Lab notebook: redesigning a minibinder for a CheW-like domain

A phenylalanine on a surface loop is the most distinctive feature of this site. Its broad aromatic ring sits beside a proline and a second phenylalanine at the start of a helix, with a leucine nearby on the same loop. The target is the CheW-like domain-containing protein from BD1-7 clade bacterium; CheW-like domains are best known as adaptors in bacterial chemotaxis signalling. The binder is a 63-residue minibinder of three helices. All structures here are computer models of the two proteins together, and every binding outcome is a prediction, not a measurement.

Target sequence: MTQHLQQFLHVQCQQFDLLVPVSQIHEVVGSAAAGTQADQHTLRWRDETLPVMNLTAQLTGQADQQVGDYLILSGAEGNHNVAVGVSQVVNIESLAEDAFSEIPQLDFPFNDYFDKAYVHPQRQQCIYRLKDMTLLAEVGEPT

Starting binder sequence: DRRRFRRRLRRAINFFMSNNDPEKGRRILETDLVILKDMLRNADAPYRDRIEDAIEVLEEVLA

Predicted complex (target, then binder):
């Protein structure tokens, strides 16, 4: 029985290789094309002002991270989208669900962003699959 | 409190192994070890000590 393949956008955040399901992406906006419509906190996209999450900065802990591309993702709460900043787009990968492994759950912020890992058999390279953005919003409960 | 973290982790791994086929369970832990070592390569992560502890415990179990 042939396994169902799902398409992922392979992106990089400095030394991290990440997978984002193509079905979650409304658009990829290069930072040059965004121009003055983007700053550290917001991206003007169509008729919306989207919050920016600089994923490279989040993963490295360095706020001064250059965004090469913005991925426009759906937020499950309310009517808003999110602009996720990454360093660059690499290619598209087609992978079945059984190609992924669980990420060890050790109660650190890395577990908040990614749910699965693809361990590339030839290169021993790990590529991490991004969680649904609504799960990230759930982590930030107001106090 | 690295000793408490390692004890908790070892207990969780032993429980996991007792609930799985030994060969399949071992392969899963070996994959976990590969992932943890890859995560450790990014040395400026604030959780480096916890990752190192997890690697150490897994290597002990898989030895």
């Amino acid at each position: 029985m042939t396994q169902h393949l799902q398409q992922f956008l392979h992106v990089q955040c400095q030394q991290f290789d990440l997978l984002v399901p193509v079905s979650q992406i409304h658009e990829v906006v290069g930072s040059a094309a965004a121009g003055t419509q983007a700053d550290q906190h917001t991206l003007r996209w169509r008729d919306e002002t989207l919050p920016v999450m600089n994923l490279t900065a989040q993963l490295t802990g360095q706020a001064d991270q250059q965004v090469g591309d913005y991925l426009i993702l759906s937020g499950a709460e309310g009517n808003h989208n999110v602009a996720v900043g990454v360093s660059q787009v690499v290619n598209i990968e087609s992978l079945a669900e059984d190609a992924f492994s669980e990420i060890p759950q050790l109660d650190f912020p890395f577990n908040d962003y990614f749910d699965k890992a693809y361990v590339h058999p030839q290169r021993q390279q790990c590529i991490y699959r991004l969680k649904d953005m609504t799960l990230l919003a759930e982590v930030g409960e107001p106090t | 409190d690295r000793r408490r973290f390692r004890r908790r982790l070892r207990r969780a791994i032993n429980f996991f192994m007792s609930n799985n086929d030994p060969e399949k369970g071992r392969r899963i832990l070996e994959t976990d070890l590969v992932i943890l070592k890859d995560m450790l390569r990014n040395a400026d992560a604030p959780y480096r000590d916890r990752i190192e502890d997890a690697i150490e415990v897994l290597e002990e179990v898989l030895a």

The phenylalanine is target F108, its neighbors are P109 and F110, and the leucine is L106. In the starting model, binder helix 2 supplied much of the contact. D32, I35 and L36 met target P104, with I35 also reaching A117 and V119 and L36 reaching L106. D38 touched C126 and hydrogen-bonded to Y128, while M39 lay against F108 and F110. In the loop after that helix, N42 contacted Q15 and F16. From helix 3, Y47 covered F108 and P109, I51 touched F108, and R50 packed against F108 while hydrogen-bonding to the backbone of L106.

The first variant combined M39I, near the end of helix 2, with A43V in the following loop. It is predicted to bind more tightly than the starting design, so both swaps were carried forward. M39 had rested on target F108 and F110; I39 kept both and added Y128. Residue 43 had no steady contact with the target before or after, and R50 moved its packing from F108 to L106. A compact, greasy isoleucine plausibly suits this aromatic cluster, but the two swaps were not separated.

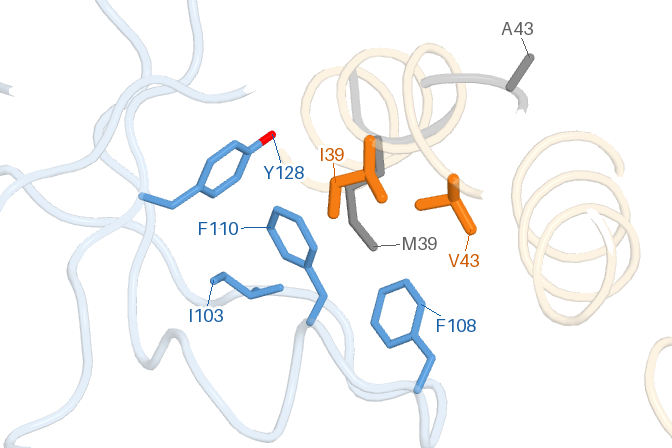
Binder M39I, with the old side chain in gray, the new one in orange, and target residues I103, F108, F110 and Y128 in blue. Here and below, any dashes link polar atoms that lie close in one sampled model; a bond that most other predictions lack is treated as absent in the text.

Next, D32V was joined with I39Y, both on helix 2. Predicted affinity fell by a large margin, and the best design so far stayed in place. D32 had packed on target P104, and I39 on F108, F110 and Y128. The model offered no trustworthy placement for either new side chain, so their contacts cannot be read. The larger, partly polar tyrosine may not fit where isoleucine did, though the loss of the charge at 32 could equally have contributed.

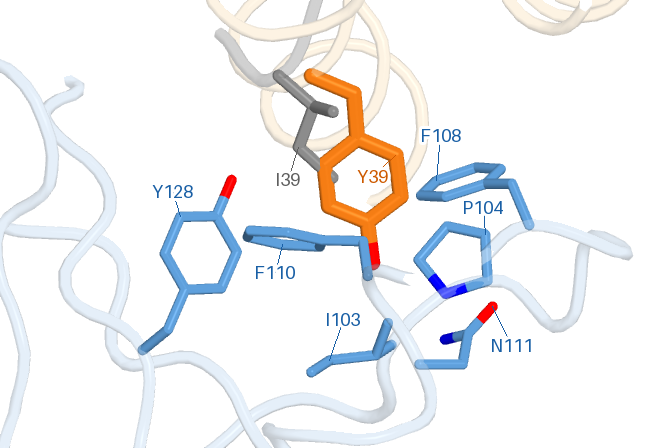
Binder I39Y, with target residues I103, P104, F108, F110, N111 and Y128.

D38E was a single swap in the middle of the interface on helix 2. The modelled interface deteriorated greatly, and D38 was kept. That aspartate had packed on target C126 and hydrogen-bonded to Y128. Glutamate has the same charge but is one carbon longer, and the model no longer gave a dependable binding arrangement. Since charge was unchanged, the extra length is the likely problem.

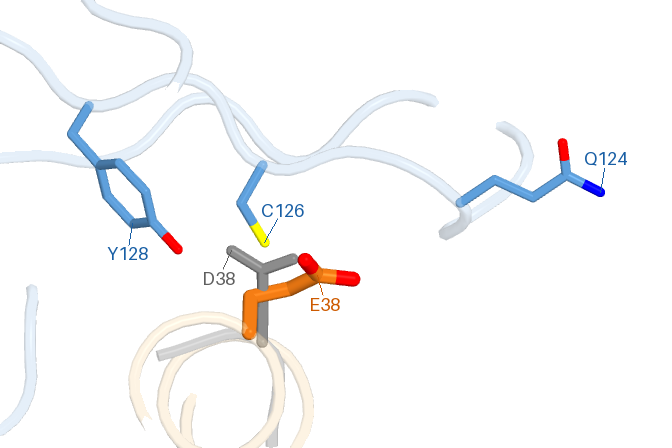
Binder D38E, with target residues Q124, C126 and Y128.

I35K plus D38E changed two helix 2 positions together. The pair is predicted to bind much more weakly than the best design so far, which was retained. I35 had packed on target P104, A117 and V119, a largely nonpolar surface, and D38 had its contacts with C126 and Y128. Again no reliable pose emerged. A charged lysine seems a poor match for the patch that I35 covered, but D38E had already done badly alone, so this variant cannot show how much the lysine added.

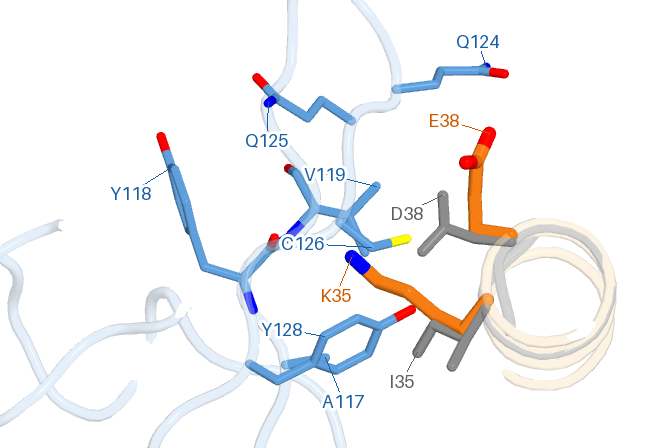
Binder I35K and D38E, with the variant laid onto the earlier design's pose and target residues A117, Y118, V119, Q124, Q125, C126 and Y128.

The D32E plus I35L variant kept the charge at one helix 2 position and the greasy character at the other. Predicted affinity decreased plainly, and neither swap was adopted. The binder settled in a different pose. E32 now touched target P104, L106, F110 and Y128, with a hydrogen bond to Y128, while L35 left P104, A117 and V119 for Q15, F16, F110 and Y128. The longer list of contacts did not bring a better prediction. A small change in side-chain size or shape may have been enough to shift the binder, but the pair leaves open which swap was responsible.

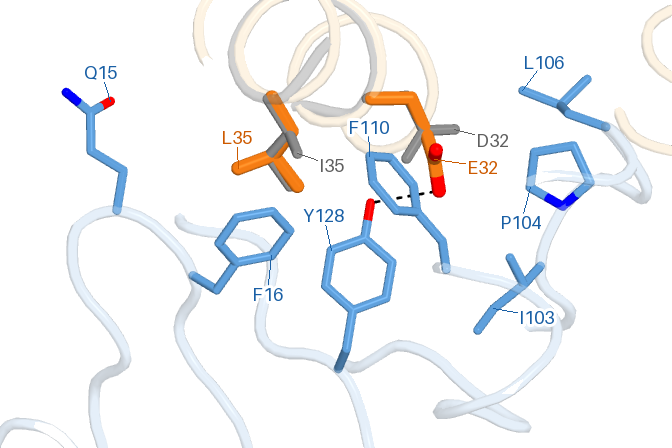
Binder D32E and I35L, with the old binder laid onto the new pose and target residues Q15, F16, I103, P104, L106, F110 and Y128.

L9F on helix 1 was paired with I51V on helix 3. Together they are predicted to bind more tightly, and this variant became the best design so far. L9 had made no steady contact with the target; F9 packed on L106, and nearby binder residue F5 gained contact with L106 too. V51 kept the contact with F108 that I51 had made. The larger aromatic side chain probably helped helix 1 reach the target's leucine, although I51V was never tested apart from it.

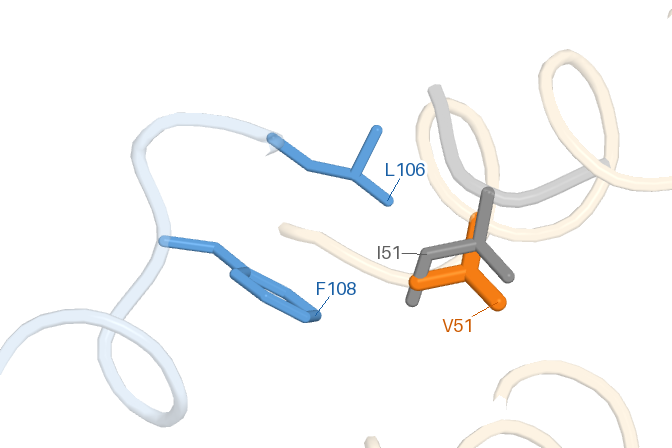
Binder I51V, with target residues L106 and F108.

V34R and D38L were tried together on helix 2. The modelled interface became much poorer, and the best design so far was unchanged. V34 had only grazed target V119, Q124 and C126, while D38 still packed on C126 and hydrogen-bonded to Y128. Neither replacement had a dependable pose. Leucine cannot make a side-chain hydrogen bond to Y128, which may explain part of the loss, but the bulky, charged arginine changed at the same time.

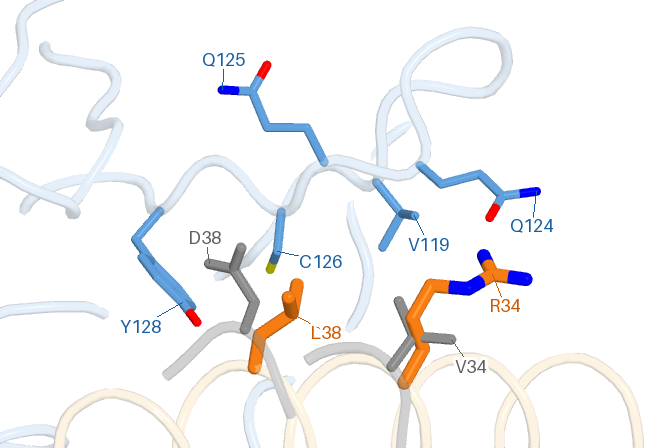
Binder V34R and D38L, with target residues V119, Q124, Q125, C126 and Y128.

N42T, in the loop, came with Y47Q, on helix 3. Predicted affinity stayed about level, so the existing design was kept. T42 retained contact with target F16 but lost the packing and hydrogen bond to Q15. Q47 still packed on F108 and P109, and its side chain added hydrogen bonds to the backbone of L59 and F110. Those polar contacts may have offset the loss of the tyrosine ring and of the Q15 contacts, though the pair cannot show how the effects were divided.

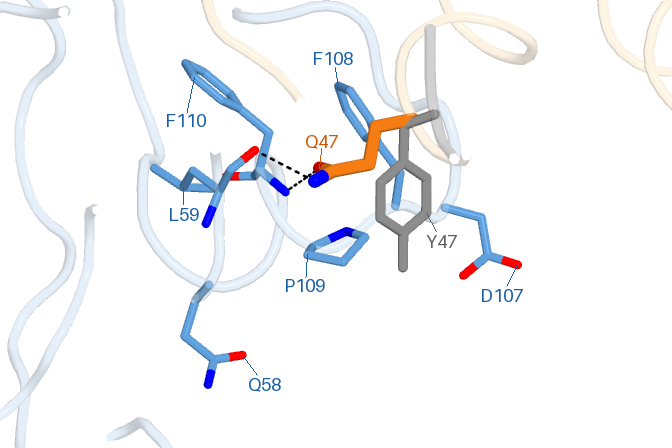
Binder Y47Q, with target residues Q58, L59, D107, F108, P109 and F110.

V34Q plus I35Y altered adjacent helix 2 residues. This variant is predicted to bind far more weakly, and it was not carried forward. The binder moved to another pose, in which Q34 had no steady contact. Y35 gave up target P104, A117 and V119 to pack on F16 and Y128 and hydrogen-bond to the backbone of D17. The larger tyrosine may not fit the patch that held I35, but V34Q could also have contributed.

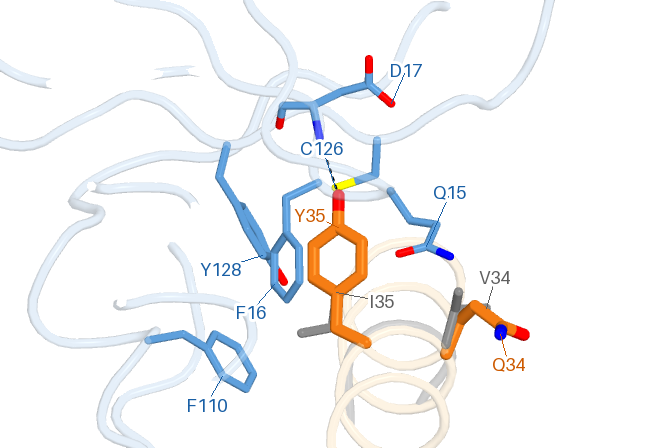
Binder V34Q and I35Y, with the old binder laid onto the new pose and target residues Q15, F16, D17, F110, C126 and Y128.

A54L placed a larger greasy residue on helix 3. Predicted affinity dropped sharply, and A54 remained. The alanine had packed on target L106; the leucine only brushed it. F5 and F9 also lost their contacts with L106, and I39 lost F108. The added bulk probably disturbed the close fit around L106, where more hydrophobic surface did not mean more contact.

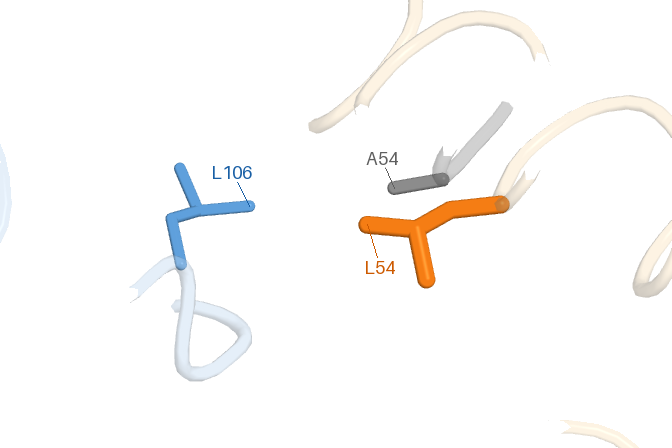
Binder A54L, with target residue L106.

D38S returned to the position facing target C126 and Y128. The prediction was essentially unchanged, and the aspartate was retained. S38 still packed on C126 and hydrogen-bonded to Y128. Elsewhere, L36 gained L106 and V43 gained F16, while D44 lost T60 and the hydrogen bond from N42 to Q15 switched from side chain to backbone. Serine is short and polar like aspartate but uncharged, so the negative charge does not appear essential here.

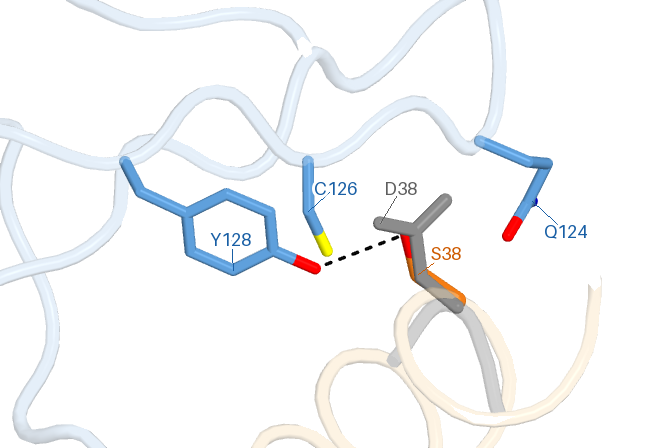
Binder D38S, with target residues Q124, C126 and Y128.

N42G removed the side chain from that loop position. The modelled interface improved, and the glycine was carried forward into a new best design so far. N42 had packed on target Q15 and F16 and hydrogen-bonded to Q15; G42 made only light contact with Q15, F16, L59 and T60. Meanwhile, the side chain of R41 gained a hydrogen bond to the backbone of Q15. Glycine's small size and flexibility may have let the loop settle in a way that favored R41.

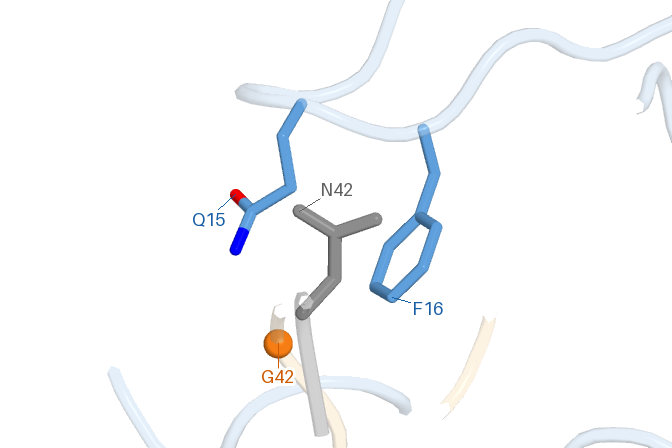
Binder N42G, with target residues Q15 and F16.

R50L tested the arginine on helix 3. It is predicted to bind more weakly than the best design so far, and R50 stayed. The arginine had packed on target L106 and hydrogen-bonded to the backbone of L106 and D107. Leucine kept the packing but could not make those hydrogen bonds, the likeliest reason for the decline. The backbone hydrogen bond from R41 to Q15 disappeared as well.

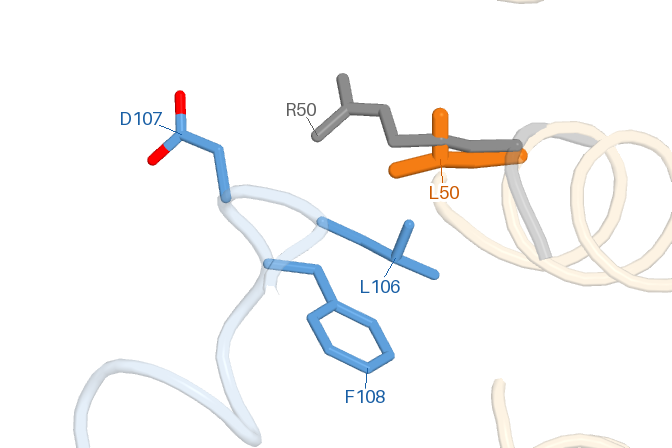
Binder R50L, with target residues L106, D107 and F108.

R41L was combined with G42N, which put the original asparagine back. Predicted affinity fell, and both R41 and G42 were kept. R41 had packed on target Q15 and hydrogen-bonded to it through both side chain and backbone; L41 merely skimmed it. N42 packed on F16 but did not restore its former contact with Q15. Leucine's lack of polar groups fits the loss at Q15, though the return of asparagine may have mattered too.

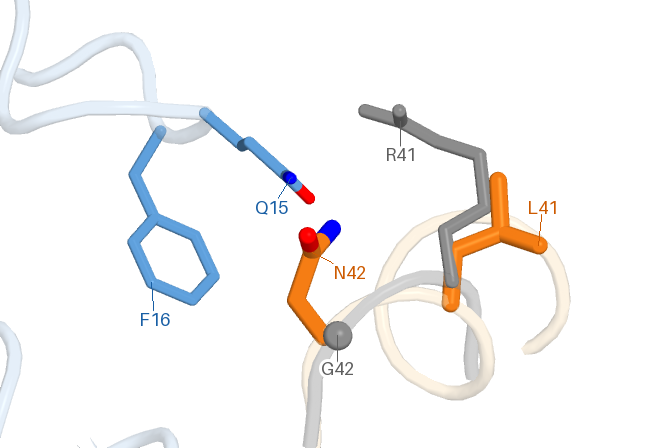
Binder R41L and G42N, with target residues Q15 and F16.

I39E put a negative charge among the aromatic residues. The variant is predicted to bind much more weakly, and I39 was retained. E39 still packed on target F110 and Y128 but lost F108. A charged side chain is probably costly in this largely greasy setting, even with two of the three contacts preserved.

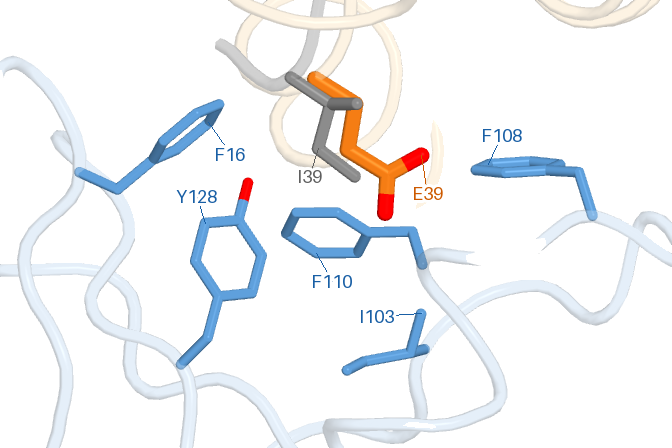
Binder I39E, with target residues F16, I103, F108, F110 and Y128.

A45P, at the beginning of helix 3, was joined with a second use of R50L. Predicted affinity decreased, leaving the best design so far in place. A45 had no steady contact with the target, and P45 only grazed T60. L50 again packed on L106 without the arginine's hydrogen bonds to the backbone of L106 and D107. That loss fits the weaker prediction seen with R50L alone; the proline's own effect remains unknown.

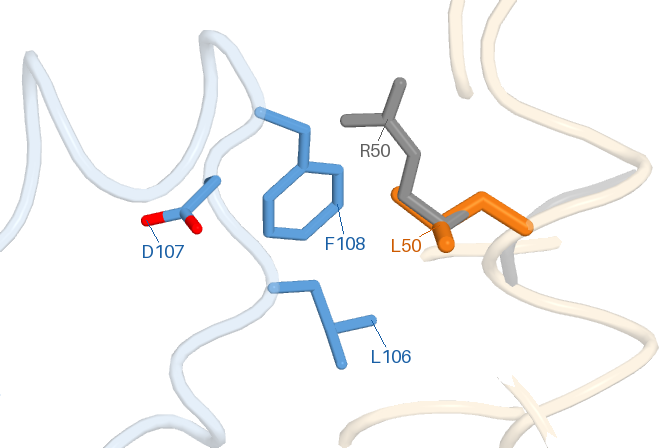
Binder R50L, with target residues L106, D107 and F108.

The overall best was therefore the N42G variant, which also carries M39I, A43V, L9F and I51V. Its predicted affinity is far higher than that of the starting design, and its modelled interface is confident.

Final binder sequence: DRRRFRRRFRRAINFFMSNNDPEKGRRILETDLVILKDILRGVDAPYRDRVEDAIEVLEEVLA

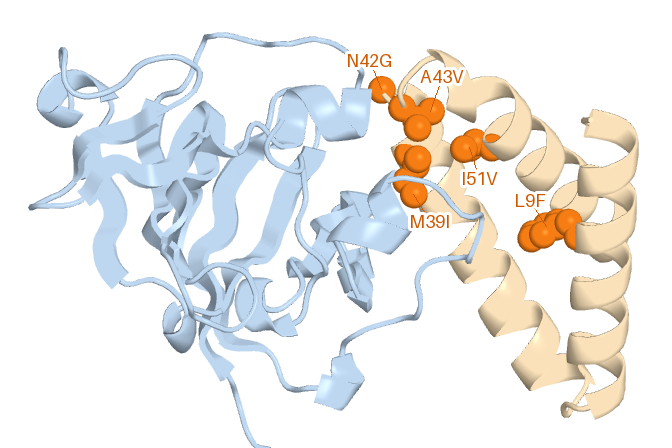
The whole final complex, with the target in pale blue, the binder in pale orange, and the side chains that differ from the start as orange spheres.

Taken together, the predictions favor a binder with a greasy center and a few well-placed polar groups. Position 39 wants a compact hydrophobic residue against target F108, F110 and Y128; glutamate did badly there alone, and tyrosine did badly alongside D32V. Isoleucine at 35 suits P104, A117 and V119, and lysine, leucine and tyrosine all came with weaker predictions, though always beside another swap. Position 38 needs a short polar side chain near C126 and Y128: aspartate and serine were about equal, while glutamate was much worse. Around L106, the model favors F5 and F9 with a small A54, and extra bulk at 54 should be avoided. R50 is best kept for its hydrogen bonds to the backbone of L106 and D107. At the Q15 edge, glycine at 42 beside R41 looks favorable, though the arginine's own share is unproven. Position 47 seems more tolerant, since glutamine held F108 and P109 with no clear change when paired with N42T.